Biochemist: What are the two sequences?

Structural biologist: The target, from a LytR/AlgR family response regulator of Pedobacter aquatilis, is: MNNSHPQSCIIVDDDPTTIVVFENYIAHIPKLRLESSFTDPLKAIDHIKKLKQIEFLFLDIKMKVSGIDIAKKLRGHVRYLIFITAYKEYALDAFKVGCDQYLVKPVSFEKFLSTVNELIKKNRKQSNITDFTTESG

The starting 64-residue minibinder is: MSLEELYEKGQKAMKNPDYAEEFIEFLEEARKKYPNSKNLQAKFALKLLEEIVKRYEKEQKKKQ

Co-folded model of the target and the binder:
Amino acid sequence: MNNSHPQSCIIVDDDPTTIVVFENYIAHIPKLRLESSFTDPLKAIDHIKKLKQIEFLFLDIKMKVSGIDIAKKLRGHVRYLIFITAYKEYALDAFKVGCDQYLVKPVSFEKFLSTVNELIKKNRKQSNITDFTTESG
Amino acid sequence: MSLEELYEKGQKAMKNPDYAEEFIEFLEEARKKYPNSKNLQAKFALKLLEEIVKRYEKEQKKKQ
């Protein structure tokens, strides 16, 4: 195991079925620790700001508050910003807000796992000096 | 063309799901190929966006 604790993650998606699927995926990835899941994006914003920092945010786009707008508010609180959405047309908006990945539903476990592993692998060299993980809650 | 004009035309092109998928897949490949350089990822993403816009505009002229 590298010198990191399991990476905290939060899911925000107004579809409860989607949340159950990704909670199950996360349960099978020892490198990840699910902090919370939200169907209400306003509650997610408040929660993430109270935590001050999280590693992974898995964020839907089409909700009562746009995921693009949420990303603009929360970008400084999130190490890895990943959009998971049924809509391809927001890819350029996601690029402009600096997302780390854009996944189009449906997302297989294999695709979800490879995405997480590739992002963690990239940051092993970068994070040895600066650790984004905080134990505060 | 200016970056603002490229983005504006790019957003129109992205309404075609084939172009959107092409851009999404390229962003993933750029991340894999240049994992430690956000600058190179962005440079090549913008180059692809220019190419997509050119193809999109050529298609619009054929529809006229």

The complexes are models, so every structure and binding outcome is a prediction rather than a measurement.

Biochemist: What does the site look like?

Structural biologist: A target helix presents hydrophobic Ala91, Leu92 and Phe95, with Tyr102 on a nearby strand. Around them lie charged residues, including Lys88, Glu89, Asp93, Lys96, Asp100 and Lys111. All three binder helices contribute. Each step modifies the parent sequence, meaning the best design so far.

Biochemist: What does Ile24Glu do, in the binder's second helix?

Structural biologist: It is predicted to impair binding severely. Ile24 packs against the target's Lys88, Ala91 and Tyr102, whereas the glutamate variant has no reliable pose. Burying a charge on that largely nonpolar surface is probably costly.

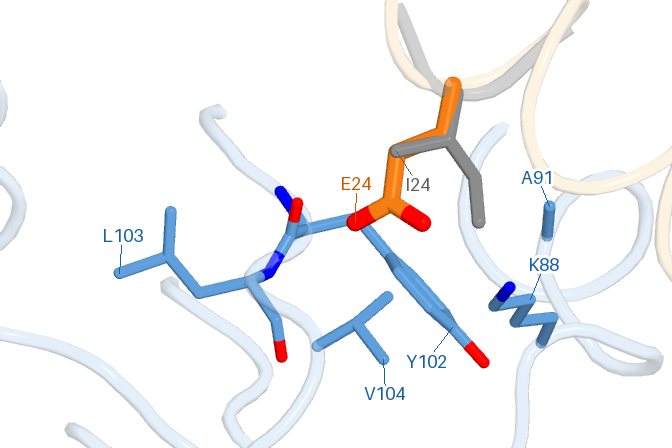
Ile24Glu beside target Lys88, Ala91 and Tyr102, with the old side chain gray, the new one orange and target residues blue. Each close-up shows one of several predicted models, with close polar atoms joined by dashes; the discussion ignores those that don't recur across predictions.

Biochemist: And Glu21Arg, on the same helix?

Structural biologist: The predicted effect is negative. Glu21 forms a salt bridge with target Lys88. Arginine still rests against that lysine but brings like charges together, which probably explains the loss.

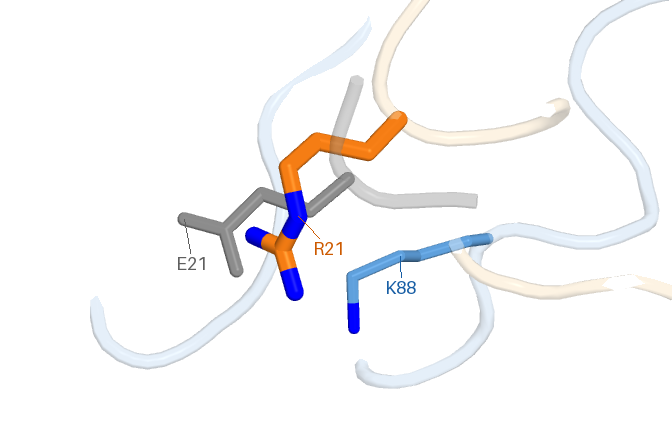
Glu21Arg with target Lys88.

Biochemist: What about Met14Trp/Glu28Asn?

Structural biologist: The modelled interface deteriorates sharply, and the binder's placement becomes uncertain. Met14, in the first helix, only grazes target Glu89 and Leu92, while Glu28, in the second, pairs with target Lys111. Tryptophan's bulk or the loss of that charge could be responsible.

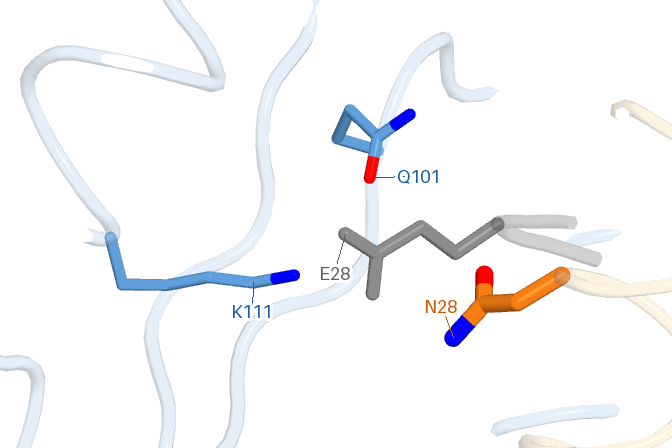
Glu28Asn with target Gln101 and Lys111.

Biochemist: How does Glu4Gln/Glu21Lys fare?

Structural biologist: It is predicted to be very damaging, with no dependable pose. Glu4, in the first helix, has no lasting target contact. Suspicion therefore falls on Lys21, which, like arginine, would oppose target Lys88, although the pair prevents a firm attribution.

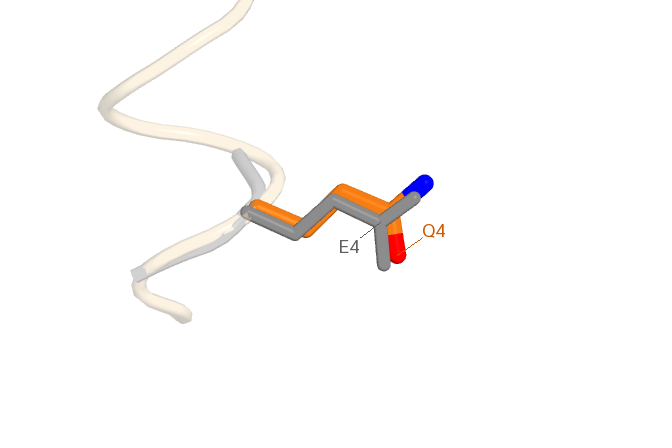
Glu4Gln, with no target residue close enough to draw.

Biochemist: What happens with Leu49Asn, in the third helix?

Structural biologist: The predicted effect is strongly negative. Leu49 lies against target Leu92, and with asparagine the complex takes no trustworthy shape. A polar amide is presumably a poor replacement in a leucine-to-leucine contact.

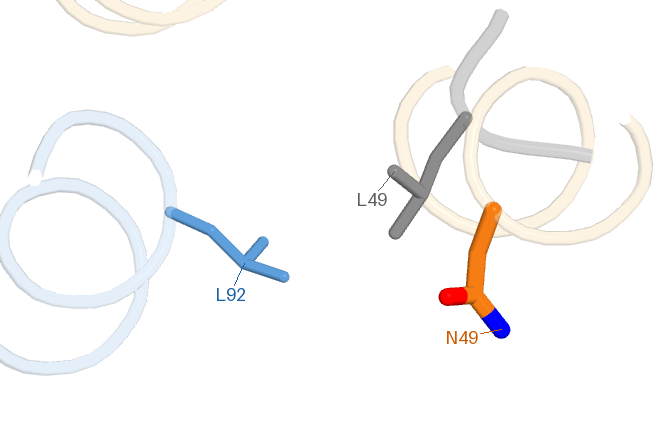
Leu49Asn with target Leu92.

Biochemist: And Phe23Trp, in the second helix?

Structural biologist: That is predicted to improve binding, and it joins the parent sequence. Both rings contact target Ala91, Leu92 and Phe95. The partners are unchanged, so I infer that the larger indole covers this hydrophobic patch more fully.

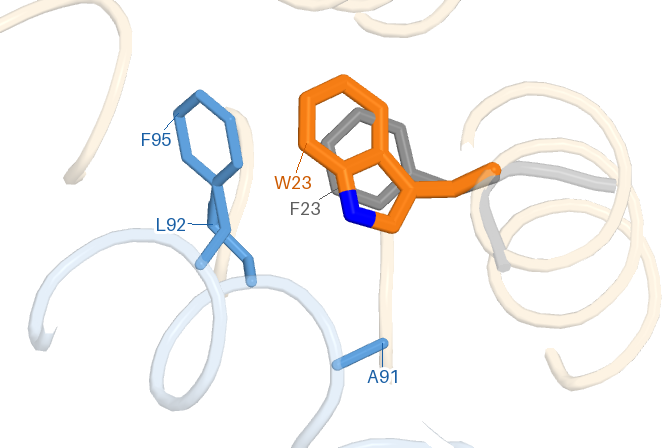
Phe23Trp with target Ala91, Leu92 and Phe95.

Biochemist: What comes of Trp23Tyr/Pro35Tyr?

Structural biologist: The pair is predicted to be highly harmful, leaving no credible pose. Tyr23 would bring a smaller ring and a hydroxyl to the patch that Trp23 covers. Pro35 only brushes target Lys122, but replacing it could reshape the binder's loop. Either change may matter.

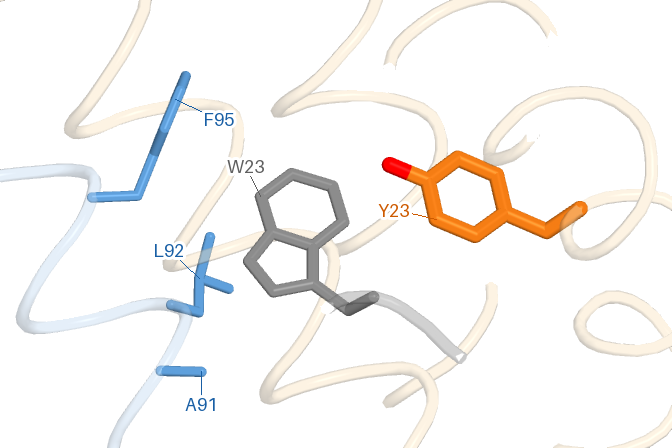
Trp23Tyr with target Ala91, Leu92 and Phe95.

Biochemist: And Gln41Glu/Leu46Val, both in the third helix?

Structural biologist: The modelled interface deteriorates greatly, and no arrangement is convincing. Gln41 hardly reaches target Lys122, while Leu46 packs against target Phe95. Valine is shorter and less suited to helices, though the added charge at 41 could also contribute.

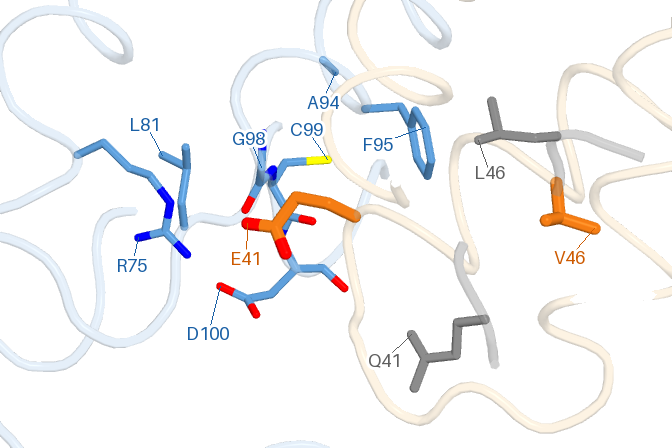
Gln41Glu/Leu46Val near target Arg75, Phe95 and Asp100.

Biochemist: What is the effect of Tyr7Ile/Ala20Tyr?

Structural biologist: It is predicted to impair binding heavily. Tyr7, in the first helix, lies against target Leu92 and Lys96, and Ala20, in the second, against target Lys88. The variant cannot be placed reliably, perhaps because it removes a broad ring at one spot and crowds the other.

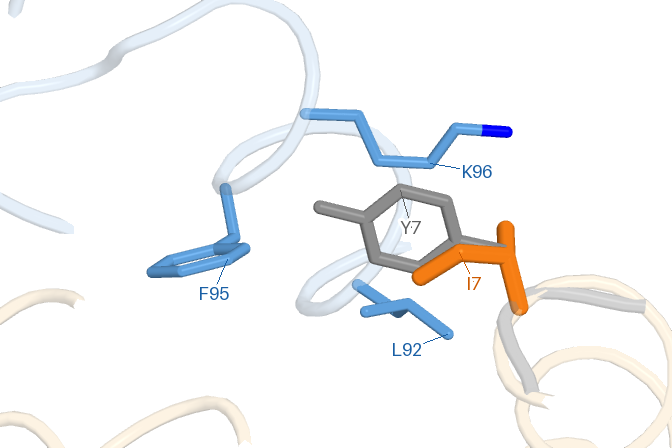
Tyr7Ile with target Leu92, Phe95 and Lys96.

Biochemist: How about Glu21Asp/Asn36Gly?

Structural biologist: These substitutions are predicted to be damaging. Asp21 keeps the salt bridge to target Lys88 and also packs against it. In the binder's loop, Gly36 retains a faint contact with target Lys122 but loses Asn36's marginal ones with Phe132 and Glu135. Such small differences do not clearly explain the result.

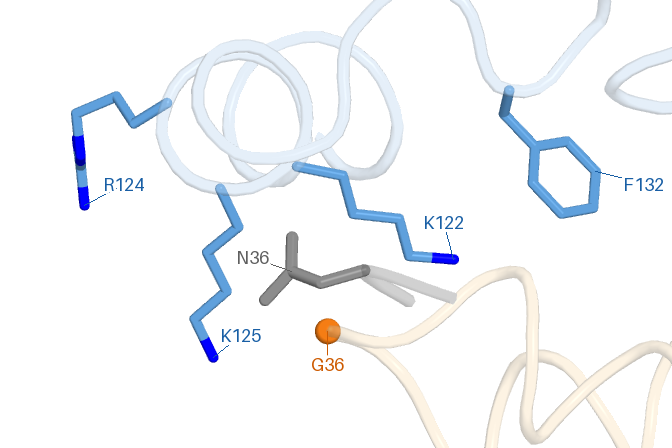
Asn36Gly near target Lys122 and Phe132.

Biochemist: And Pro17Leu/Glu21Gln, in the second helix?

Structural biologist: The modelled interface improves, and both enter the parent sequence. Pro17 scarcely meets target Lys88, whereas Leu17 packs against target Glu89. Gln21 trades the salt bridge with Lys88 for a hydrogen bond and packing. Added surface contact may be the benefit, but neither substitution can take sole credit.

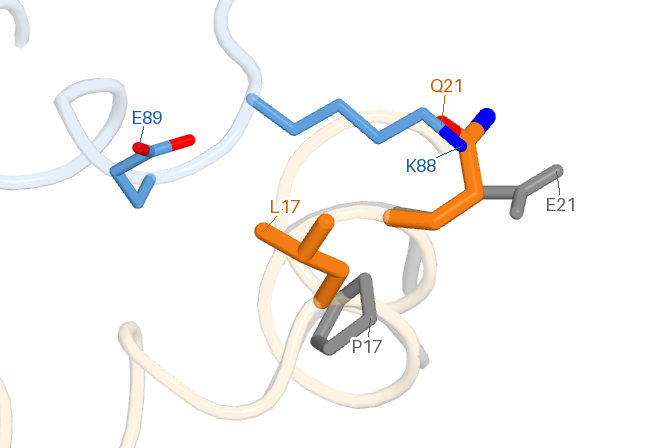
Pro17Leu/Glu21Gln with target Lys88 and Glu89.

Biochemist: What does Leu27Gln/Glu28Leu do, further along that helix?

Structural biologist: It is predicted to be severely harmful, and the pose becomes unreliable. Leu27 rests on target Phe95, and Glu28 forms a salt bridge with target Lys111. The changes would put a polar group against the ring and a hydrocarbon against the charge, both plausible mismatches.

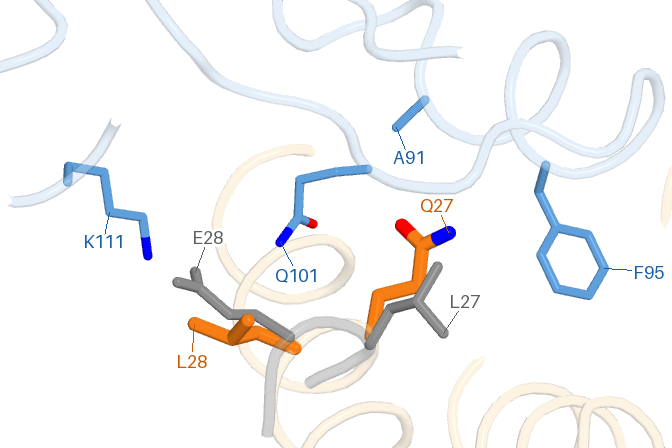
Leu27Gln/Glu28Leu with target Phe95 and Lys111.

Biochemist: And Tyr7Arg/Gln11His, in the first helix?

Structural biologist: The predicted effect is very negative, with no well-defined complex. Arg7 would replace Tyr7's ring with a positive charge near target Lys96. His11 may not reproduce Gln11's packing on target Leu92 or its hydrogen bond to Asp93. Their contributions cannot be separated.

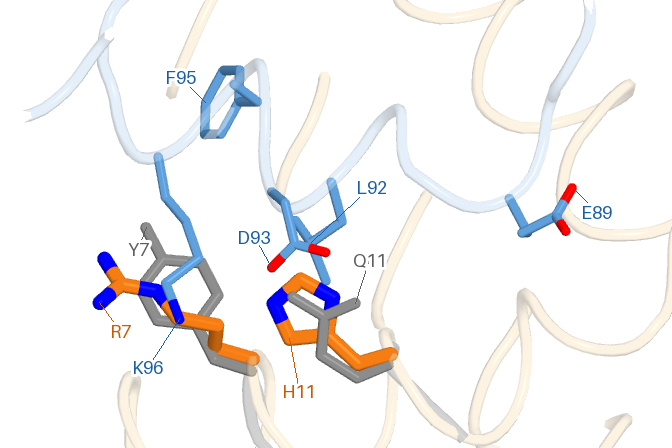
Tyr7Arg/Gln11His with target Leu92, Asp93 and Lys96.

Biochemist: What about Ala20Leu/Gln21Glu?

Structural biologist: Binding is predicted to be greatly impaired, and the docking is uncertain. Both parent residues contact target Lys88. Glu21 is compatible with earlier designs, so crowding by Leu20 seems the likelier cause. That fits the Tyr20 variant, although neither enlargement appears alone.

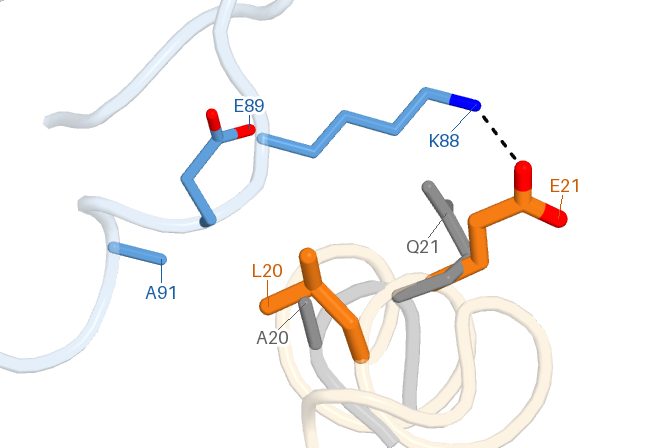
Ala20Leu/Gln21Glu with target Lys88, Glu89 and Ala91.

Biochemist: And Met14Ala, in the first helix?

Structural biologist: The modelled interface deteriorates markedly, with no secure pose. In the current parent sequence, Met14 packs against target Leu92. Alanine is probably too short to supply that contact.

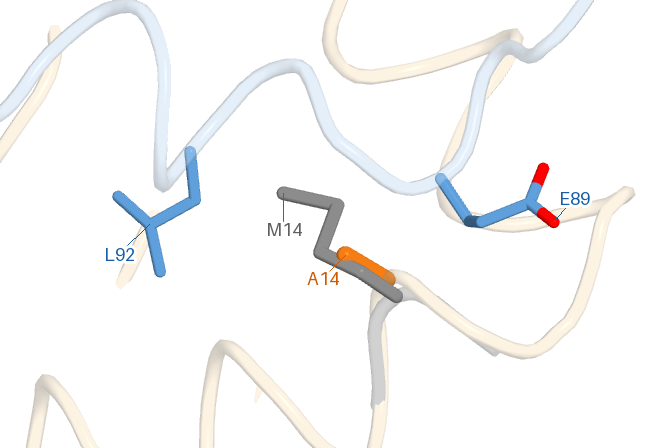
Met14Ala with target Glu89 and Leu92.

Biochemist: How does Gln11Asp/Leu27Met fare?

Structural biologist: It is predicted to be advantageous, and both are kept. Asp11 gives up glutamine's contacts with target Leu92 and Asp93 and gains a salt bridge with Lys96, despite sitting near Asp93's like charge. Met27 maintains the packing on target Phe95, while binder Leu46 loses its contact with that ring. The new bridge or methionine's flexibility may outweigh those costs.

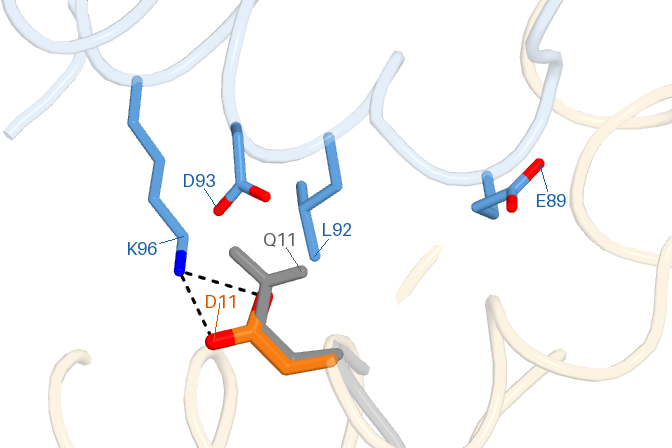
Gln11Asp with target Leu92, Asp93 and Lys96.

Biochemist: Which design is best overall?

Structural biologist: The one carrying Gln11Asp/Pro17Leu/Glu21Gln/Phe23Trp/Leu27Met, which has a confidently modelled interface and is predicted to bind far better than the starting design: MSLEELYEKGDKAMKNLDYAQEWIEFMEEARKKYPNSKNLQAKFALKLLEEIVKRYEKEQKKKQ

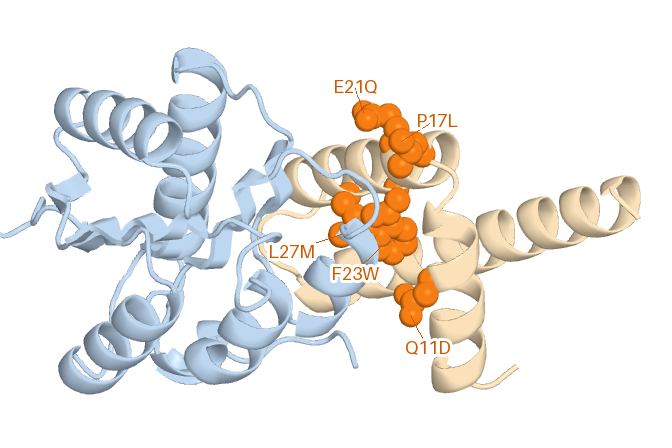
The final complex, with the target pale blue, the binder pale orange and side chains that differ from the start as orange spheres.

Biochemist: So what does this target want from a binder?

Structural biologist: The predictions favor hydrophobic coverage of target Ala91, Leu92 and Phe95, with tryptophan at binder position 23. Binder Tyr7, Met14 and Leu49 surround Leu92; Met27, Ala42 and Ala45 meet Phe95; and Ile24 reaches Ala91 and Tyr102.

At the rim, the favored design has acids at binder positions 11 and 28, facing target Lys96 and Lys111, while binder Lys38 pairs with target Asp100. Small Ala20 and neutral, polar Gln21 sit against target Lys88, with Leu17 on target Glu89.

The predictions argue against polar or charged replacements at binder positions 24 and 49, a positive charge at 21, and trimming Met14 to alanine. More tentatively, since the evidence comes from paired substitutions, they discourage enlarging Ala20 or giving up Tyr7's ring or Glu28's charge.